Q: The target is a bacterial TNase-like domain-containing protein, with this sequence: MGMGRLIAGVIAGIATAMPASAEQPCTGTPVQGGTVAAVQDGRTLTLADGREVRLAGIEAPADGDVLRTLVEGQPLRLTGTGEDRYGRLVAYVFRSADTEPVQLALLAAGQARVSARIGAKSCADALLAAELGARKAGLGRWADPNFAPLSSQNLTMISAARGHFALIQGRVLSVRESGATIYVNFGRRWTRDFSVIIPKRARGSFAAAGIDIKTLEHRRIRVRGIVEQRSGPIVQAIAPEQIELID

The starting nanobody, numbered sequentially along its chain, is: QVQLQESGGGLVQTGGSLRLSCKASGRTLSTFIVAWSRQAPGKQREFVASIGPSGGSTYYSGSVKGRFTVSRDNAKETVYLQMNDLKPEDSAVYYCAALRILRVGGLRSVDFYWGRGTQVTVSS

Folding the sequences together gives this model.
Amino acid sequence: MGMGRLIAGVIAGIATAMPASAEQPCTGTPVQGGTVAAVQDGRTLTLADGREVRLAGIEAPADGDVLRTLVEGQPLRLTGTGEDRYGRLVAYVFRSADTEPVQLALLAAGQARVSARIGAKSCADALLAAELGARKAGLGRWADPNFAPLSSQNLTMISAARGHFALIQGRVLSVRESGATIYVNFGRRWTRDFSVIIPKRARGSFAAAGIDIKTLEHRRIRVRGIVEQRSGPIVQAIAPEQIELID
Amino acid sequence: QVQLQESGGGLVQTGGSLRLSCKASGRTLSTFIVAWSRQAPGKQREFVASIGPSGGSTYYSGSVKGRFTVSRDNAKETVYLQMNDLKPEDSAVYYCAALRILRVGGLRSVDFYWGRGTQVTVSS
Repeated sequence: MGMGRLIAGVIAGIATAMPASAEQPCTGTPVQGGTVAAVQDGRTLTLADGREVRLAGIEAPADGDVLRTLVEGQPLRLTGTGEDRYGRLVAYVFRSADTEPVQLALLAAGQARVSARIGAKSCADALLAAELGARKAGLGRWADPNFAPLSSQNLTMISAARGHFALIQGRVLSVRESGATIYVNFGRRWTRDFSVIIPKRARGSFAAAGIDIKTLEHRRIRVRGIVEQRSGPIVQAIAPEQIELID
Repeated sequence: QVQLQESGGGLVQTGGSLRLSCKASGRTLSTFIVAWSRQAPGKQREFVASIGPSGGSTYYSGSVKGRFTVSRDNAKETVYLQMNDLKPEDSAVYYCAALRILRVGGLRSVDFYWGRGTQVTVSS
């Protein structure tokens, strides 16, 4: 299985400053709004007309108290990204006076993390910037070690996160392709150490974002997604927004 | 390393007002989201307010909504937090942060700066 390795050169990237898109995030297709009847958890609510809405773009804990406080007592505007398999509307949610979705308020308060699947790409930078602010300031849930990014070397905490959404960060040791999978390895022991796996079929979406996956080698990155177990612990990355450079 | 500098803190009576300023030394803020947070002694730091790069997108924590207003003057490279109807529970060190997403070789990266904080004390 040993294949001759291409040059693993350090690519000196030129930093391109792109403005945050906070002013016009998540402008997708308008959907009929309504008032809230119930908040089921930190990202799920029911409108008075019976429709269930899952907040797009975020992962949130079961406790819905902060979301409830943000949305109760007022009409909501929605922009849809589709329905899930249970018929719930997946949407960005706006209070009637606001120009930004409540997802940004939850993220800015440290009550949510940006999901692995953001739906509307126009939102990705705005959501990640709000999350960054809360994370760096230790707001809300960011004081919980299981909410905060885990070191790629902390295999005990990664194992405890199995089956759950996590942020994991560290220095990439190597990038290798085998079969239909690209392995982004953070250690040498395949049966123990953490890896990010990227299906080869996803390479096109990374390339469209300007990302050559091989250039991750030796870089410090943060990945987000559900922790799974293969030979060792993994997160599967299928979308560019799941990976951030943190050198 | 450029830092943000907060100013305008001080001692004020309950019901009074203060205006905090956040300014970057030698750097423009016009492409950044600017966020305010605060921390009282023995308490967890909490979100206060934020404002987007052009000033159109603002949001506030529930504890300050209706009393605090965040604004920006990009010509002066300054973000303000107007605090009205102050209460003793508003006493804290107030921090500003500037945040944006960059691209380095296609990879998202973060550009992030902190202020050192300014003390606000609201007396009974």

A: All structures and binding outcomes here are computed estimates, and none has been measured.

Q: What does R100A/V104I/F112L do to the nanobody's CDR3?

A: It is predicted to weaken binding greatly. Originally V104 rests on target L245 and F112 on target K136, while R100 has no consistent partner. The variant cannot be placed reliably, and no single substitution can be blamed. The starting design remains the template.

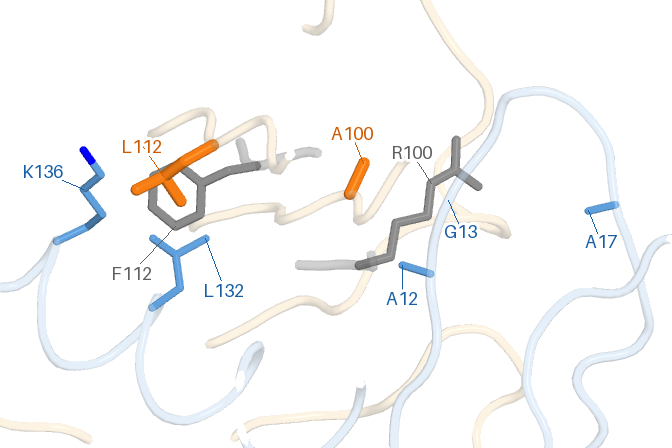
F112L and R100A with target L132 and K136, showing old side chains in gray, new ones in orange and target residues in blue. Each close-up shows one of several predicted models, with close polar atoms joined by dashes; the description keeps to bonds found in a majority of the models.

Q: And R108K, also in CDR3?

A: It is a much poorer predicted binder. R108 forms a salt bridge with target D125, lies against L128 and E241, and shares a backbone hydrogen bond with L245. Lysine keeps the charge but yields no trustworthy binding arrangement, leaving the cause unclear.

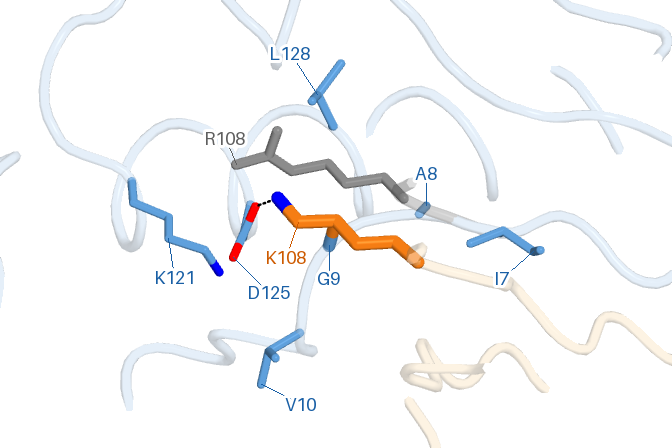
R108K with target K121, D125 and L128.

Q: How does Y59N in CDR2 fare?

A: It comes out ahead in the prediction and becomes the template. Tyrosine touches target A105 and A108, asparagine only A105. A smaller polar group may suit this spot, though the lost contact hardly explains a gain.

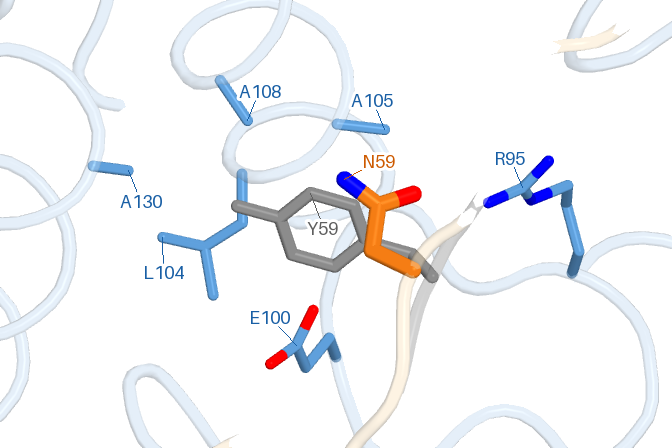
Y59N with target R95, A105 and A108.

Q: What about reversing a CDR3 charge with R103E?

A: Predicted binding is about the same, so the template stays. A salt bridge to target D125 gives way to one with K121. With both charges nearby, either sign apparently finds a partner.

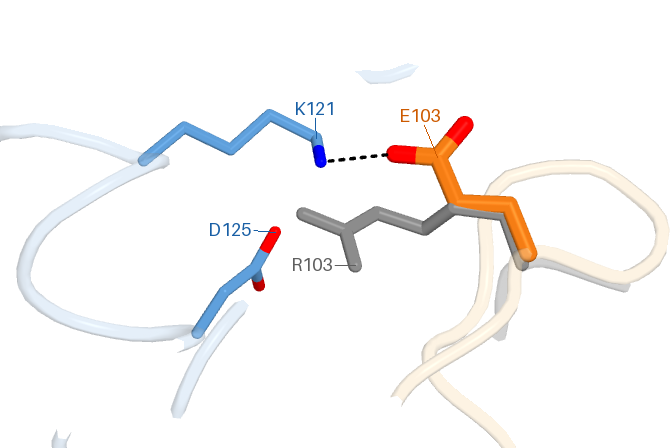
R103E with target K121 and D125.

Q: What comes of L99W/D111E in CDR3?

A: The pair is predicted to strengthen binding and is carried forward. Tryptophan keeps leucine's contacts with target L132 and G133 and adds a hydrogen bond to the backbone of A129. Binder residue 111 loses its faint touch on L132, and neighboring contacts rearrange. The new bond may help, but neither substitution is tested alone.

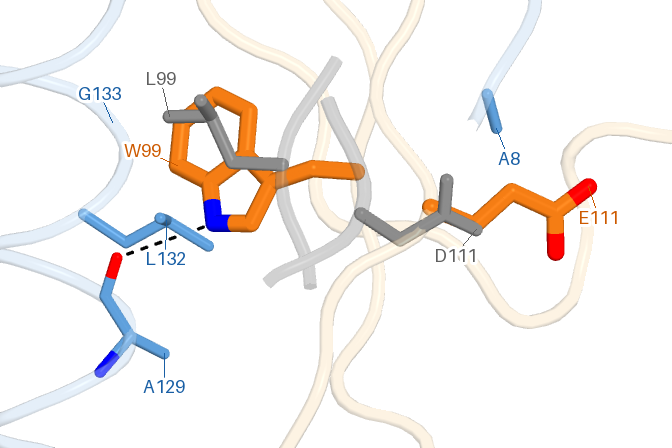
L99W/D111E with target A129, L132 and G133.

Q: And F112D in the same loop?

A: It falls behind in the prediction. Phenylalanine lies against target K136, whereas aspartate forms a salt bridge with it. The ring's packing seems more valuable than a charge pair, for which water competes.

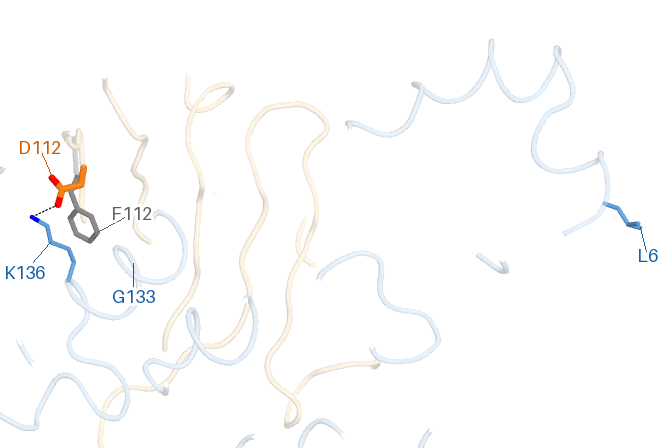
F112D with target G133 and K136.

Q: What does G105L do in CDR3?

A: It leaves predicted binding essentially level and is not kept. Glycine grazes target G210 and I211. Leucine also reaches T215 and R219, but just as lightly, so the added bulk appears to find no pocket.

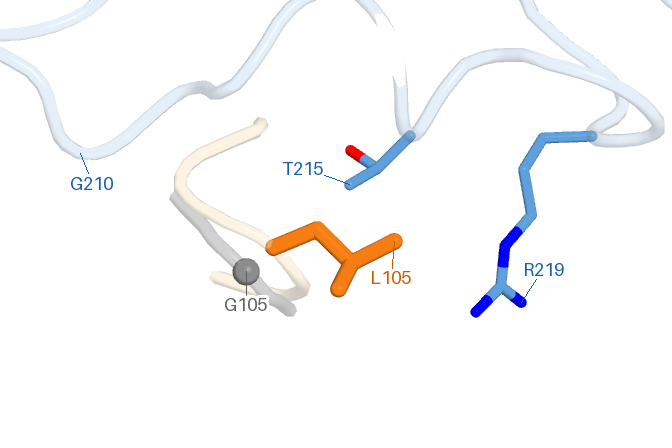
G105L with target G210, T215 and R219.

Q: How about I33R in CDR1?

A: This is a poorer predicted binder. Isoleucine brushes target A129, while arginine makes a salt bridge to E100. The contacts do not explain the setback, though a long charged chain may sit badly beside a nonpolar helix face.

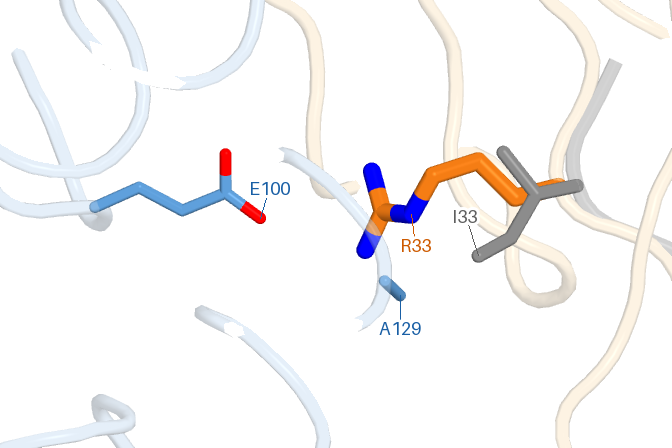
I33R with target E100 and A129.

Q: What happens with N59Y/W99L/R108F?

A: Predicted binding weakens sharply. The restored Y59 moves from target A105 to E100 and L104, and the restored L99 lacks the hydrogen bond to A129. F108 gives up the D125 salt bridge while adding contacts with I243 and E244. Binder S57 also loses a hydrogen bond to E100. With two reversions included, phenylalanine's own effect is unknown.

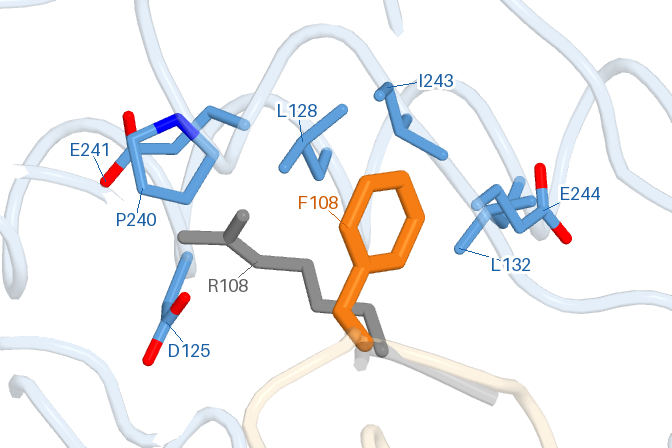
R108F with target D125, L128, I243 and E244.

Q: And W99S/L102N/R108N, all in CDR3?

A: This is a better predicted binder and becomes the template. Serine still hydrogen-bonds to the backbone of target A129 and touches L132, while binder residue 102 has no regular partner before or after. N108 drops the D125 salt bridge, leans on E244 and keeps the backbone bond with L245.

The nanobody also shifts, settling its I33 on target A129 and A130 and its F47 on A109. Credit cannot be divided, but the R108 salt bridge is evidently dispensable in this setting.

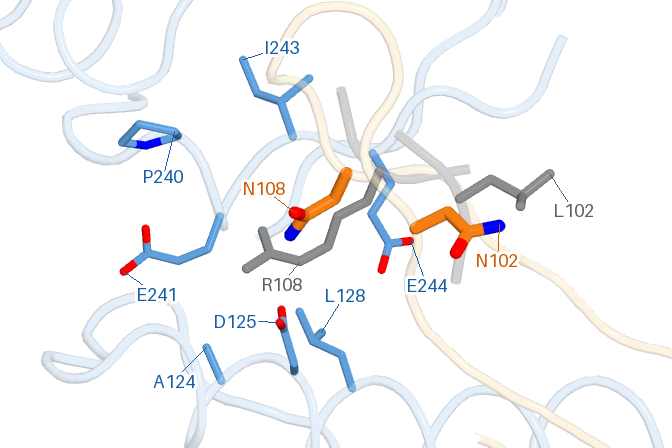
R108N and L102N with target D125, L128 and E244.

Q: What does S57H/L107A do?

A: It comes out far behind in the prediction. In CDR2, S57 makes a web of hydrogen bonds with target T99 and E100, of which histidine keeps only a link to T99. In CDR3, L107 nestles among target I211, L216, I243 and L245. Alanine retains only L245 of these, though it gains a backbone bond with G210. Either loss could be costly.

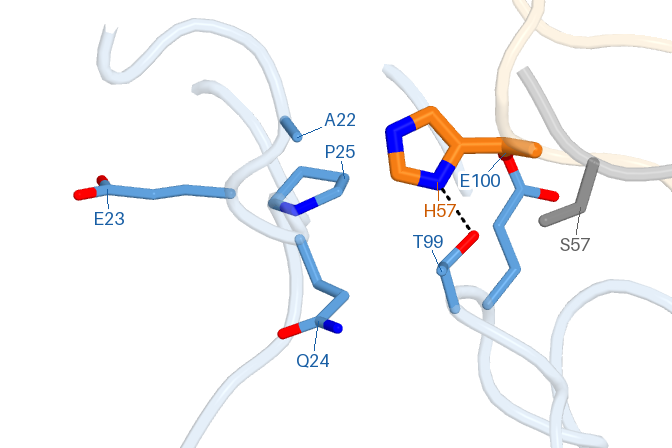
S57H with target Q24, T99 and E100.

Q: How does V110T in CDR3 compare?

A: The prediction hardly moves, and the template stands. Both side chains rest on target L132, probably because they share a branched shape, although binder S57 loses a hydrogen bond to the T99 backbone.

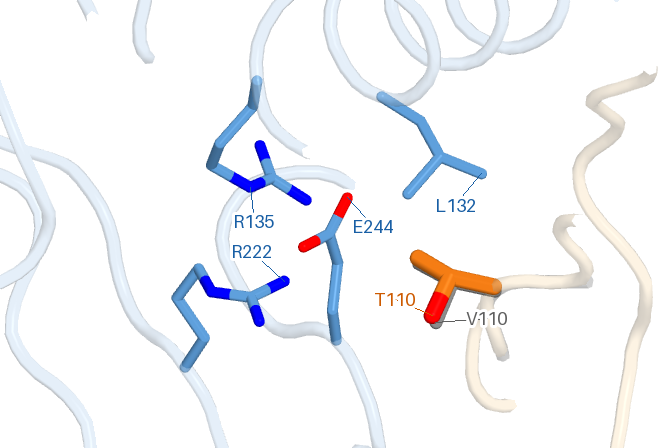
V110T with target L132, R135 and E244.

Q: What about I33M/N59D/N108E?

A: It is predicted to weaken binding severely, and no dependable complex emerges. In the template, I33 covers target A129 and A130, N59 hydrogen-bonds to R95, and N108 touches E244. Glutamate might be repelled by that acidic neighbor, but its effect is not isolated.

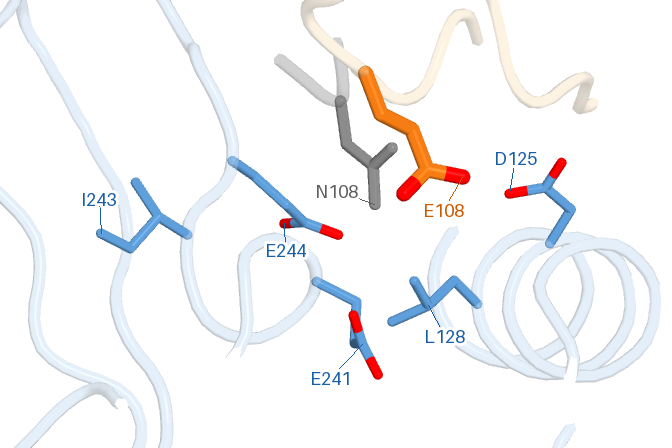
N108E laid onto the template's pose, with target D125, E241 and E244.

Q: And G105N?

A: Predicted binding is practically unchanged, so glycine stays. Asparagine likewise only skims target G210 and I211, suggesting a tolerant position at the rim.

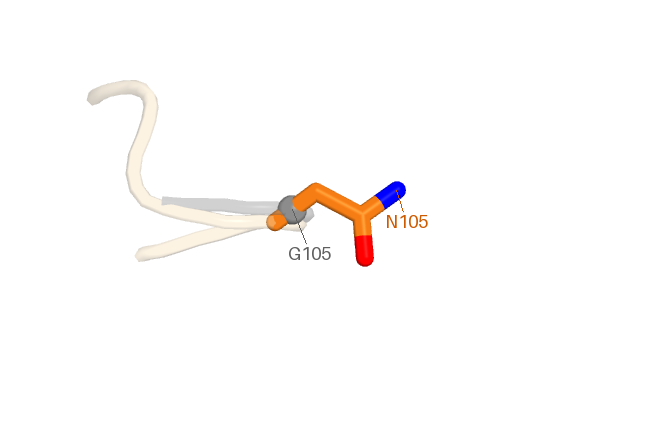
G105N, with no target residue near enough to be drawn.

Q: What follows from S54G/F112Y?

A: It ties with the template in the prediction and is not adopted. CDR2 residue 54 makes no lasting contact either way. Tyrosine covers target L132, G133 and K136 as phenylalanine does, consistent with the ring being what matters.

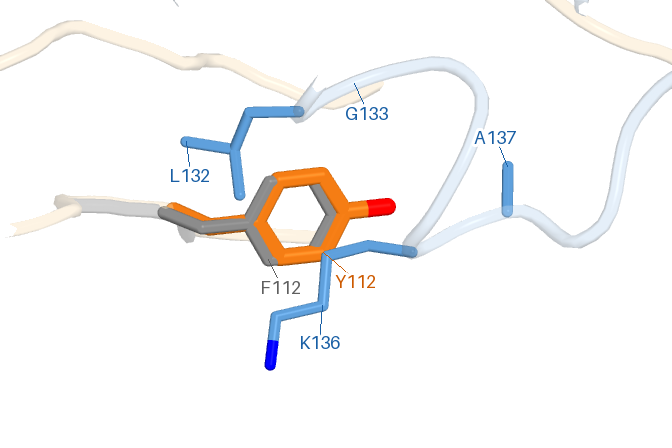
F112Y with target L132, G133 and K136.

Q: How does S57K/N59S/L107V do?

A: It is a far poorer predicted binder, with no credible placement on the target. It replaces the binder's hydrogen-bonding partners for target T99, E100 and R95, and shortens the leucine in the hydrophobic patch. Any of these could be responsible.

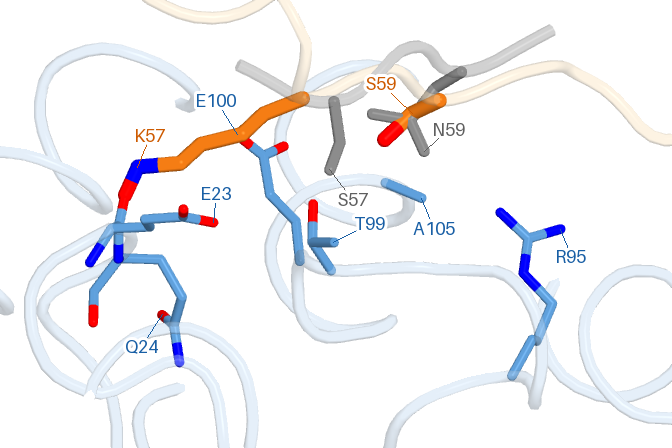
S57K and N59S with target R95, T99 and E100.

Q: And I33F/G56E/L107I?

A: Predicted binding drops steeply. F33 extends beyond target A129 and A130 to L104 and A108. Where CDR2's glycine grazed target E100, E56 makes a backbone bond to T99, but binder S57 loses its bonds to the T99 and E100 backbone. I107 no longer reaches target I243. The new contacts apparently fail to offset a disturbed fit.

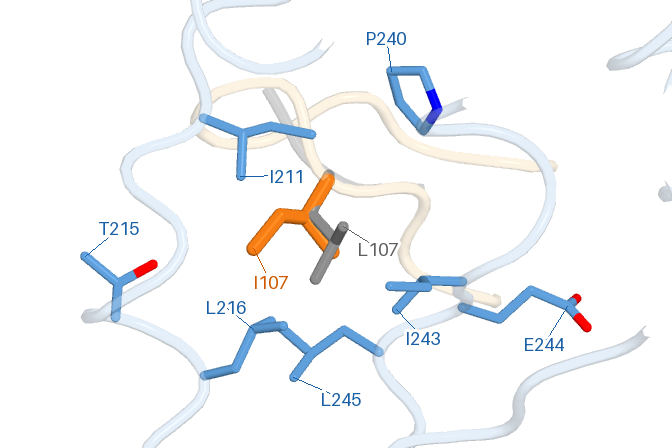
L107I with target I211, L216, I243 and L245.

Q: Which design is best overall?

A: The template carrying Y59N/L99S/L102N/R108N/D111E is a much better predicted binder than the start, with a confidently modelled interface. Its sequence is: QVQLQESGGGLVQTGGSLRLSCKASGRTLSTFIVAWSRQAPGKQREFVASIGPSGGSTNYSGSVKGRFTVSRDNAKETVYLQMNDLKPEDSAVYYCAASRINRVGGLNSVEFYWGRGTQVTVSS

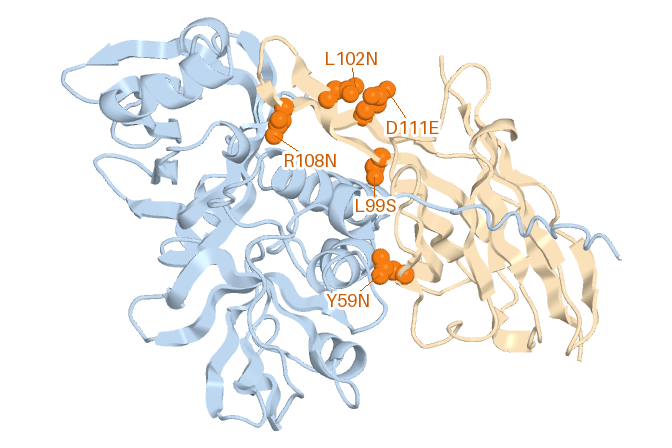
The final complex, with the target pale blue, the binder pale orange and side chains that differ from the start as orange spheres.

Q: What does this target want from a binder?

A: The predictions favor nonpolar cover for its helices. Binder I33 sits on target A129 and A130, a small branched residue at 110 on L132, and an aromatic ring at 112 on L132, G133 and K136. In the framework, binder F47 and R45 lie around target L139, and Q44 hydrogen-bonds to that loop's backbone, though these go untested. Leucine at binder position 107 fits the patch of target I211, L216, I243 and L245.

Compact polar residues are favored around these contacts: binder S57 for target T99 and E100, N59 for R95, S99 for the A129 backbone, and N108 beside E244, its backbone paired with L245. Binder positions 103 and 105 tolerate the changes tried.

The predictions argue against arginine at binder position 33, lysine at 108 and aspartate at 112, and a new salt bridge is no promise of improvement. Replacing S57 or L107 also looks risky, although both are changed only alongside other residues.